# Editing an antibody Fv against a DUF2141 protein

The target is a DUF2141 domain-containing protein from *Putridiphycobacter roseus*. Its site is mostly loops, with a helix at one edge, and mixes charged and hydrophobic side chains. Every structure and outcome here is computed, not measured.

Target sequence: MSLSFGQLKGEIATDKRPLLQPFDFEIVGSKNAILVFNITVNEKGDVVTCELDKMATTGYSTPNMVKGKNKIKAELKFVADTMYPQFHRGTVTITVQKAD

Starting Fv: VH: EVQLQESGPSLVKPSQTLSLTCSVTGDSIALHRSSWIRKFPGNKLEYMGYIFYDGDTYYHPSLKSRISITRDTSKNQYYLQLNSVTTEDTATYYCASRSGDVWGAGTTVTVSS VL: DIVLTQSPATLSVTPGDSVSLSCRASQSVSNKLHWYQQKSHESPRLLIKYASTLLSGIPSRFSGSGSGTDFTLSINSVETEDFGMYFCQQTYSNPFTFGGGTKLEIK

This is the structural model for those sequences.
Amino acid sequence: MSLSFGQLKGEIATDKRPLLQPFDFEIVGSKNAILVFNITVNEKGDVVTCELDKMATTGYSTPNMVKGKNKIKAELKFVADTMYPQFHRGTVTITVQKAD
Amino acid sequence: EVQLQESGPSLVKPSQTLSLTCSVTGDSIALHRSSWIRKFPGNKLEYMGYIFYDGDTYYHPSLKSRISITRDTSKNQYYLQLNSVTTEDTATYYCASRSGDVWGAGTTVTVSS
Amino acid sequence: DIVLTQSPATLSVTPGDSVSLSCRASQSVSNKLHWYQQKSHESPRLLIKYASTLLSGIPSRFSGSGSGTDFTLSINSVETEDFGMYFCQQTYSNPFTFGGGTKLEIK
């Protein structure tokens, strides 16, 4: 069994819901950080809620959080399937690497 | 519209291998779980196993020694092979896609001498 | 294996009656319990997913309730097209399992 995305956790990962397109869980930002977002995905595969988990996040900064949240909302897409829950929950971990 | 259709023999002799094909139209099997389910005489349903979009398989423990589920994504088809059949394998065989919300019409297979 | 016990095995009713079909799991399946209908000479059709979510295109007279081990499918004012077999299925743990079914038939 391939668990190819340790950056995804929760029911979405337990159900092995596939990504519709590739997603890069790393971004470049102002300082190193590990950003953890709580997400909800609808039946169509769109992320409909995305909120930072401040308790699980390290190295938080507002610019890094905004960049990570915007990337998730714009680029993170899952396969649509009517057998997934209407509100499919999980977490996404984004690694921020400090620019040189 | 997603459609599934089973094909294969309706009669198989004991000890032989049962081979069935599921042809899928209207969706890609490369994106979903592809399953085989059978219904015995007396209306008992058994989930036989599946092949996942990434090629990983799961088989019911009682069948694991003699079942194989494979696919050909270029033909959008997936397959059931059940070795060493007995009369207890007589059933209607269904393919199902998209985590079980779309089923084929089913094909009845009799195992008899 | 998680055993799903459906009762009654047969339910004989007149169109217009309201009915409840039971599915009991041998251990908790959370909300991962689904209901299928199968009419004579047809393949199963998914009616309800995750205990209570009605699939698009399924009449509103169907509803589902329950969680954990006890689940109910309700049909408010049965219509002639509703007669047939009803199965519950759990997808909480492998192997996925089905109940033995309830036959809904005309009195």

H: and L: mark the binder's heavy and light chains, numbered sequentially along each; unprefixed residues are the target's. Initially, both chains engage the V79–P85 loop, while CDR-H2 surrounds K16. Each variant is made from the working design, the best so far.

## 1. H:H32Q/H:D101V/L:Y50D

H:H32 hydrogen-bonds to D81, H:D101 to T82, and L:Y50 to the M83 backbone, with its ring against Y84 and P85. Given these edits, expected binding is greatly diminished. No reliable pose emerges, perhaps because several anchors on one loop change together.

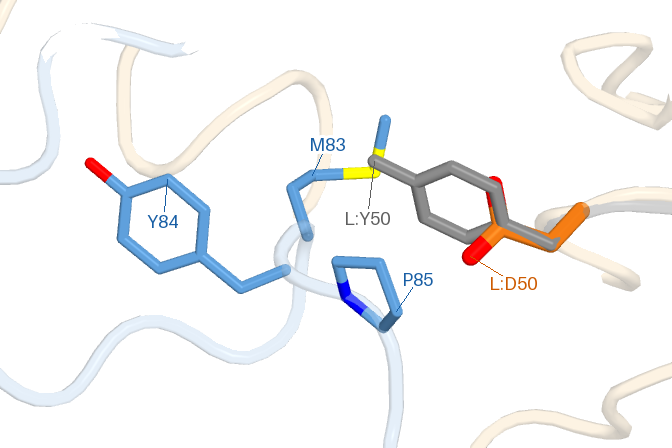
L:Y50D laid onto the earlier pose near M83, Y84 and P85, with the old side chain gray, the new one orange and target residues blue. Dashes in these pictures mark polar contacts in a single prediction; some don't hold up in repeat predictions, and the text doesn't count them.

## 2. H:F52L/H:S99F

H:F52 rests against K16, and H:S99 grazes M83. This variant is predicted to be a far worse binder than the working design. It cannot be placed with confidence; a phenyl ring at H:99 may crowd M83, though neither edit is tested alone.

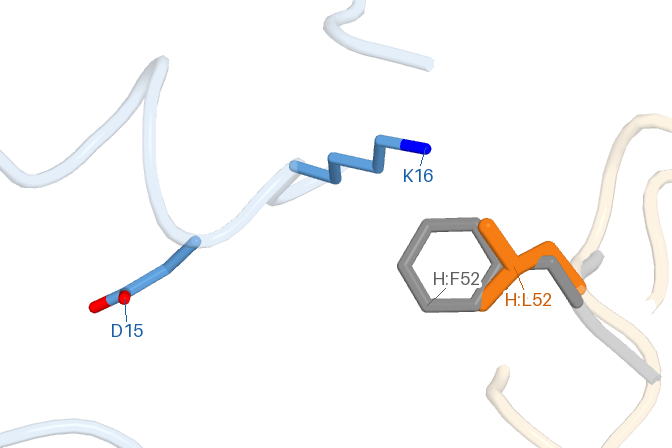
H:F52L near D15 and K16.

## 3. H:Y53H

H:Y53 hydrogen-bonds to the K16 backbone and leans on P18. The edit is predicted to be favorable for binding and enters the working design. Histidine keeps those contacts and also packs against K16, so the smaller polar ring may fit this loop more closely. Elsewhere, L:K32 switches its salt bridge from D15 to E11.

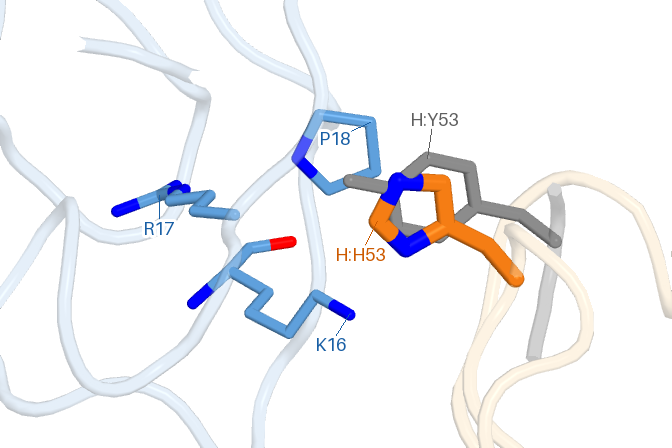
H:Y53H beside K16, R17 and P18.

## 4. H:L31Y/H:D56E/H:R98Y

H:L31 touches V79, H:D56 pairs with K16, and H:R98 lies against D81 and M83, forming a salt bridge with D81. Against the working design, the computed result is worse. H:Y31 and H:E56 preserve their predecessors' contacts, while H:Y98 settles on M83 and Y84. The lost positive charge beside D81 is a plausible cause.

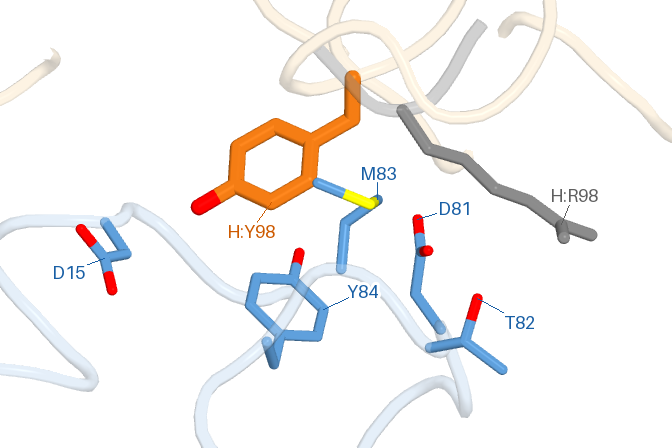
H:R98Y with D81, M83 and Y84.

## 5. H:S99G/L:K32Y

H:S99 only brushes M83, while L:K32 forms a salt bridge with E11. Carrying these edits, the Fv is predicted to bind far more weakly than the working design. Its placement is uncertain, but tyrosine cannot supply the charge that paired with the acidic helix, which may explain the drop.

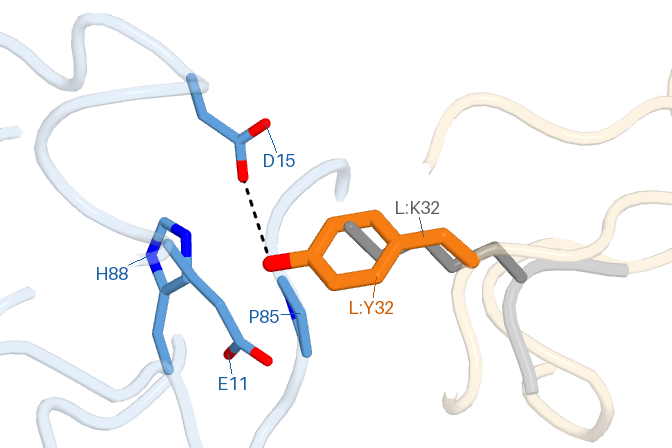
L:K32Y near E11, D15, P85 and H88.

## 6. H:F52Y/L:K32R/L:T91S

H:F52 lies against K16, L:K32 pairs with E11, and L:T91 has no lasting target contact. For this combination the predicted verdict is favorable, and all three edits are carried forward.

L:R32 bridges E11 and D15 together, plausibly because its broad guanidinium group can span neighboring carboxylates. H:Y52 still meets K16, L:S91 makes no steady contact, and H:S99 now packs against M83. Arginine offers the clearest explanation, but its contribution is not isolated.

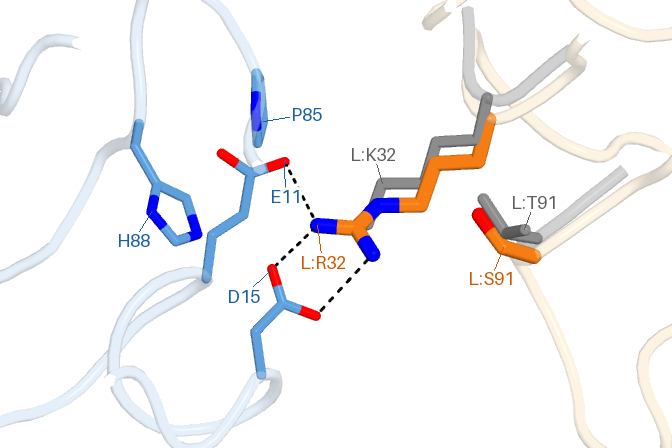
L:K32R/L:T91S with E11, D15, P85 and H88.

## 7. H:R33Y/H:Y52L/L:Y50R

H:R33 contacts M83, H:Y52 contacts K16, and L:Y50 holds the M83–P85 stretch. With these edits, the model expects sharply reduced binding. No dependable pose results. Disturbing the M83 region from both chains may be responsible.

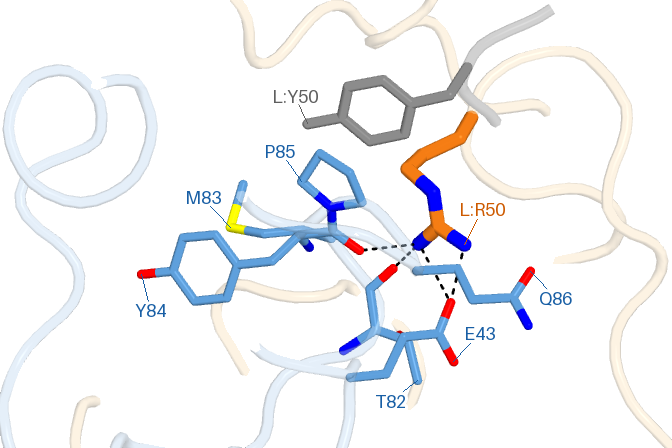
L:Y50R near E43 and the T82–Q86 stretch.

## 8. H:H53Y/H:D56Y/L:Y50H

H:H53 touches K16 and P18, H:D56 pairs with K16, and L:Y50 hydrogen-bonds to the M83 backbone. The variant is modelled as a much poorer binder than the working design. Its contacts are unresolved, but it reverses a helpful edit, removes an acid beside K16 and shortens the reach toward M83, any of which could contribute.

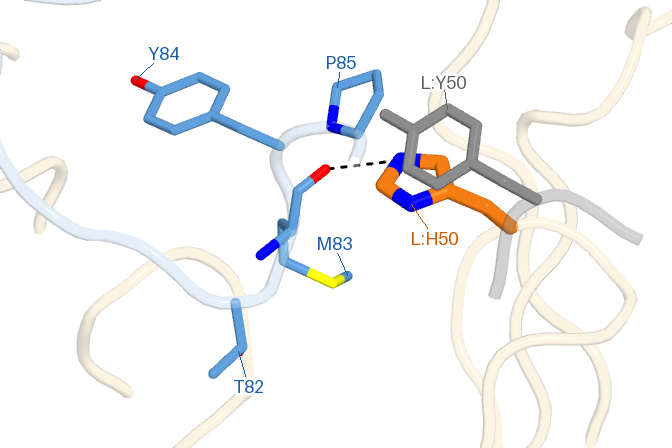
L:Y50H beside T82, M83, Y84 and P85.

## 9. H:S99G/L:Y50N

H:S99 sits against M83; L:Y50 bonds to that residue's backbone and covers Y84 and P85. The pair is predicted to be strongly unfavorable for binding. No clear pose is found. Asparagine can form hydrogen bonds, but probably lacks the length and flat surface to replace tyrosine here.

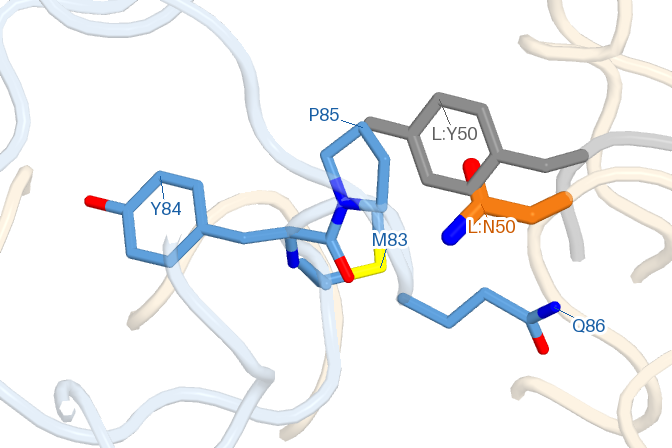
L:Y50N beside M83, Y84, P85 and Q86.

## 10. H:L31M/H:Y52E

H:L31 rests on V79 and H:Y52 on K16. Computed binding comes out about equivalent, and the working design stays unchanged. Methionine keeps the V79 contact, glutamate only skims D15 and K16, and H:D101 comes near the like-charged D81. Ring packing at H:52 therefore appears dispensable, at least alongside H:M31.

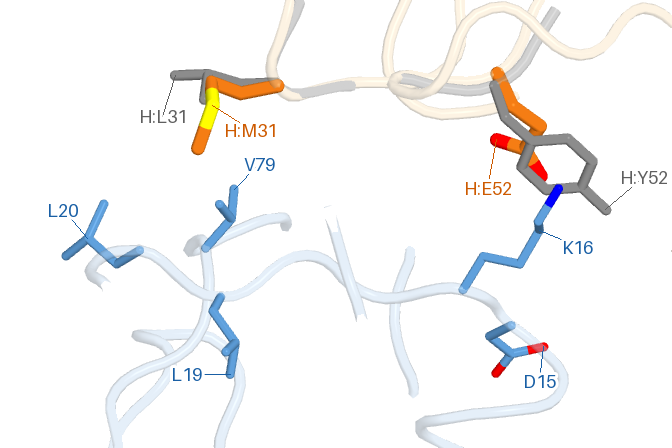
H:L31M/H:Y52E with D15, K16 and V79.

## 11. H:L31Y/H:H32F/H:Y52W

H:L31 contacts V79, H:H32 hydrogen-bonds to D81, and H:Y52 contacts K16. With these replacements, the Fv is expected to be a far weaker binder. It has no trustworthy pose. Phenylalanine offers D81 no hydrogen bond, and three bulkier side chains may also crowd the interface.

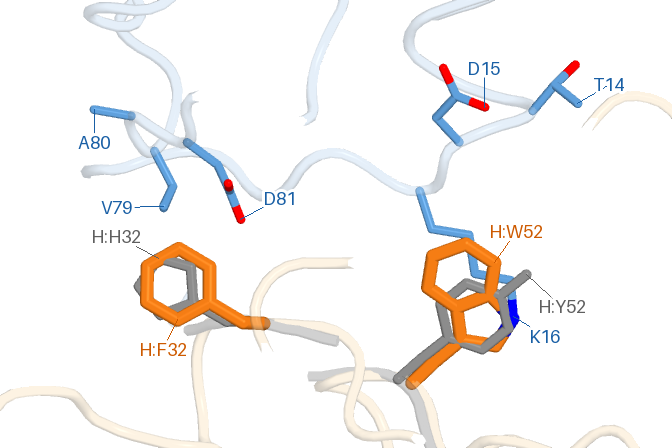
H:H32F/H:Y52W near K16, V79, A80 and D81.

## 12. H:Y52H/H:D101E/L:Y50W

H:Y52 touches K16, while H:D101 hydrogen-bonds to T82 and L:Y50 to the M83 backbone. The modelled verdict on this set is strongly unfavorable. The complex is too uncertain to show contacts. Tryptophan is aromatic but lacks tyrosine's hydroxyl, and the longer acid at H:101 may fit poorly.

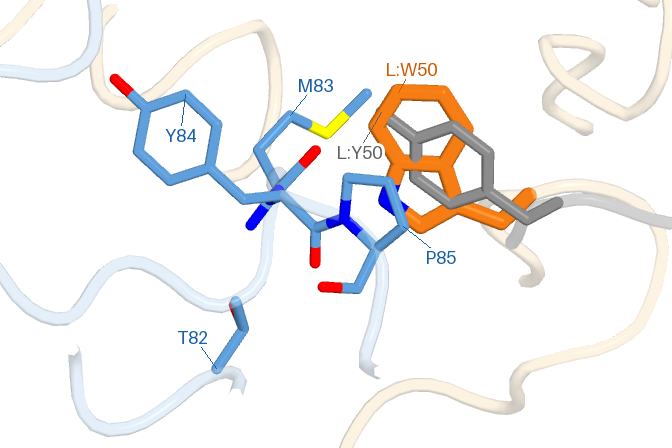
L:Y50W beside T82, M83, Y84 and P85.

## 13. H:L31F/H:D101E

H:L31 lies against V79, and H:D101 hydrogen-bonds to T82. Given this pair, predicted binding falls steeply. Those contacts survive, but H:E101 sits close to D81. Repulsion between the acids could contribute, as could the ring at H:31. Since aspartate also approaches D81 in variant 10, the contacts do not fully explain so large a loss.

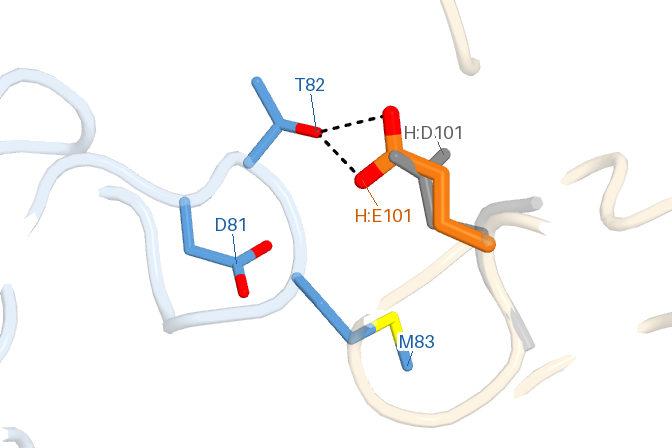
H:D101E near D81, T82 and M83.

## 14. H:Y52F/H:D56N

H:Y52 packs against K16, which forms a salt bridge with H:D56. This variant is computed to bind far worse than the working design. H:F52 retains the packing, but H:N56 has no stable target contact, and H:D54 loses its own bridge to K16. H:D101 also moves against M83 and near D81. Asparagine nearly matches aspartate in shape, which suggests that charge holds this part of CDR-H2 on the lysine.

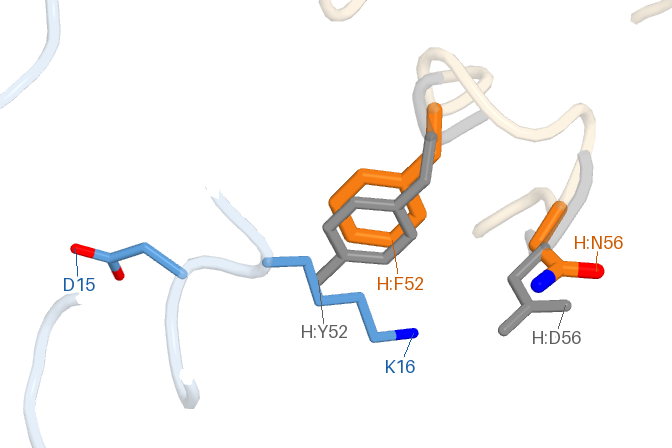
H:Y52F/H:D56N near D15 and K16.

## 15. H:D56A/H:R98P

H:D56 pairs with K16, and H:R98 lies against D81. Together the edits are predicted to be highly unfavorable. No pose is convincing. Alanine removes a charge partner for K16, and proline may distort the CDR-H3 backbone.

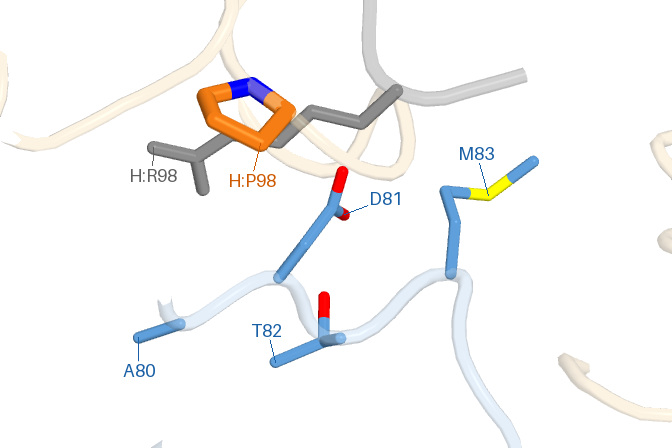
H:R98P beside A80, D81, T82 and M83.

## 16. H:H32R/H:S99G

H:H32 touches and hydrogen-bonds to D81, while H:S99 rests on M83. Against the working design, predicted binding is far better, and both edits are kept.

H:R32 still packs against D81, now forming a salt bridge with it and a hydrogen bond to the A80 backbone. H:G99 scarcely meets M83, H:R98 stops packing against D81, and H:D101 gains packing with T82. A long cation serving both the acid and the nearby backbone is a likely reason for the gain, though glycine may help CDR-H3 settle. The result also suggests that the light-chain edits drove the losses in variants 5 and 9, which share H:S99G.

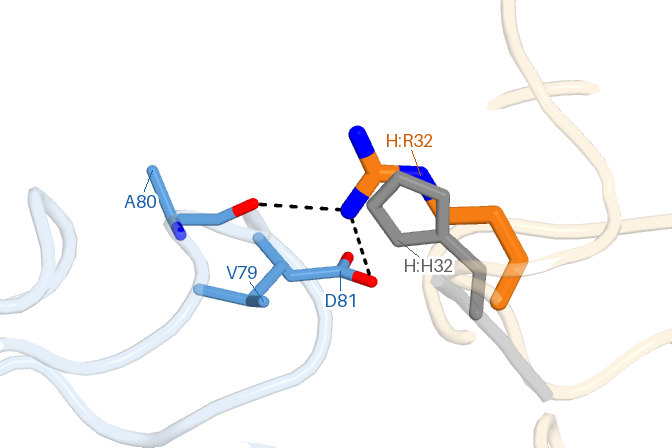
H:H32R beside V79, A80 and D81.

## 17. H:Y52I/H:R98D

H:Y52 contacts K16, and H:R98 hydrogen-bonds through its backbone to T82. Carrying these edits, the Fv is expected to bind much more weakly. Its position on the target is unresolved. Reversing the charge at H:98 may repel D81, although branched isoleucine could also matter.

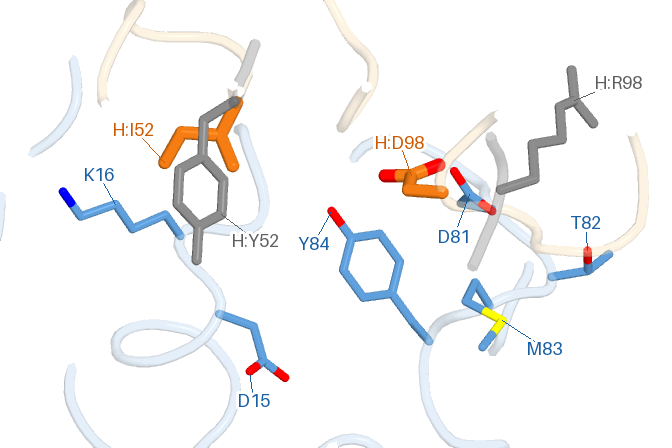
H:R98D/H:Y52I with K16, D81, T82 and M83.

## The final design

The best design is variant 16, which carries H:H32R/H:F52Y/H:Y53H/H:S99G/L:K32R/L:T91S relative to the start. It is predicted to bind far better than the starting Fv, with a confidently modelled interface.

Final Fv: VH: EVQLQESGPSLVKPSQTLSLTCSVTGDSIALRRSSWIRKFPGNKLEYMGYIYHDGDTYYHPSLKSRISITRDTSKNQYYLQLNSVTTEDTATYYCASRGGDVWGAGTTVTVSS VL: DIVLTQSPATLSVTPGDSVSLSCRASQSVSNRLHWYQQKSHESPRLLIKYASTLLSGIPSRFSGSGSGTDFTLSINSVETEDFGMYFCQQSYSNPFTFGGGTKLEIK

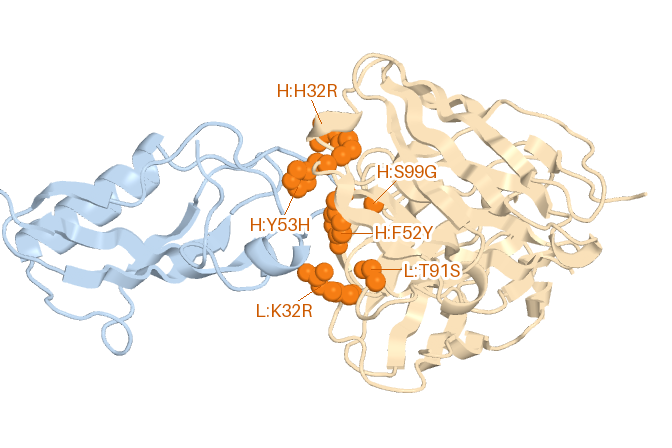
The whole final complex, with the target pale blue, the binder pale orange and side chains that differ from the start as orange spheres.

## What this target wants

The predictions favor matching each charged patch with its opposite: arginine at H:32 for D81, arginine at L:32 for E11 and D15, and aspartates at H:54 and H:56 around K16. L:K49, never edited, pairs with E43 and bonds to the T82 and Y84 backbones.

Along the loop, they favor tyrosine at L:50, combining a hydrogen bond to the M83 backbone with packing against Y84 and P85. H:D101 and the backbone of H:R98 hold T82, H:R33 rests on M83, and H:99 stays small. Histidine is preferred over tyrosine at H:53, the only edit tested alone. Leucine or methionine at H:31 appears adequate for V79, and the need for a ring at H:52 is unproven.

The predictions argue against removing the charge at H:56, H:98 or L:32, replacing L:Y50 or H:D101, and placing bulky aromatics at H:31, H:32 or H:99. Each of these cautions is inferred from variants with several edits.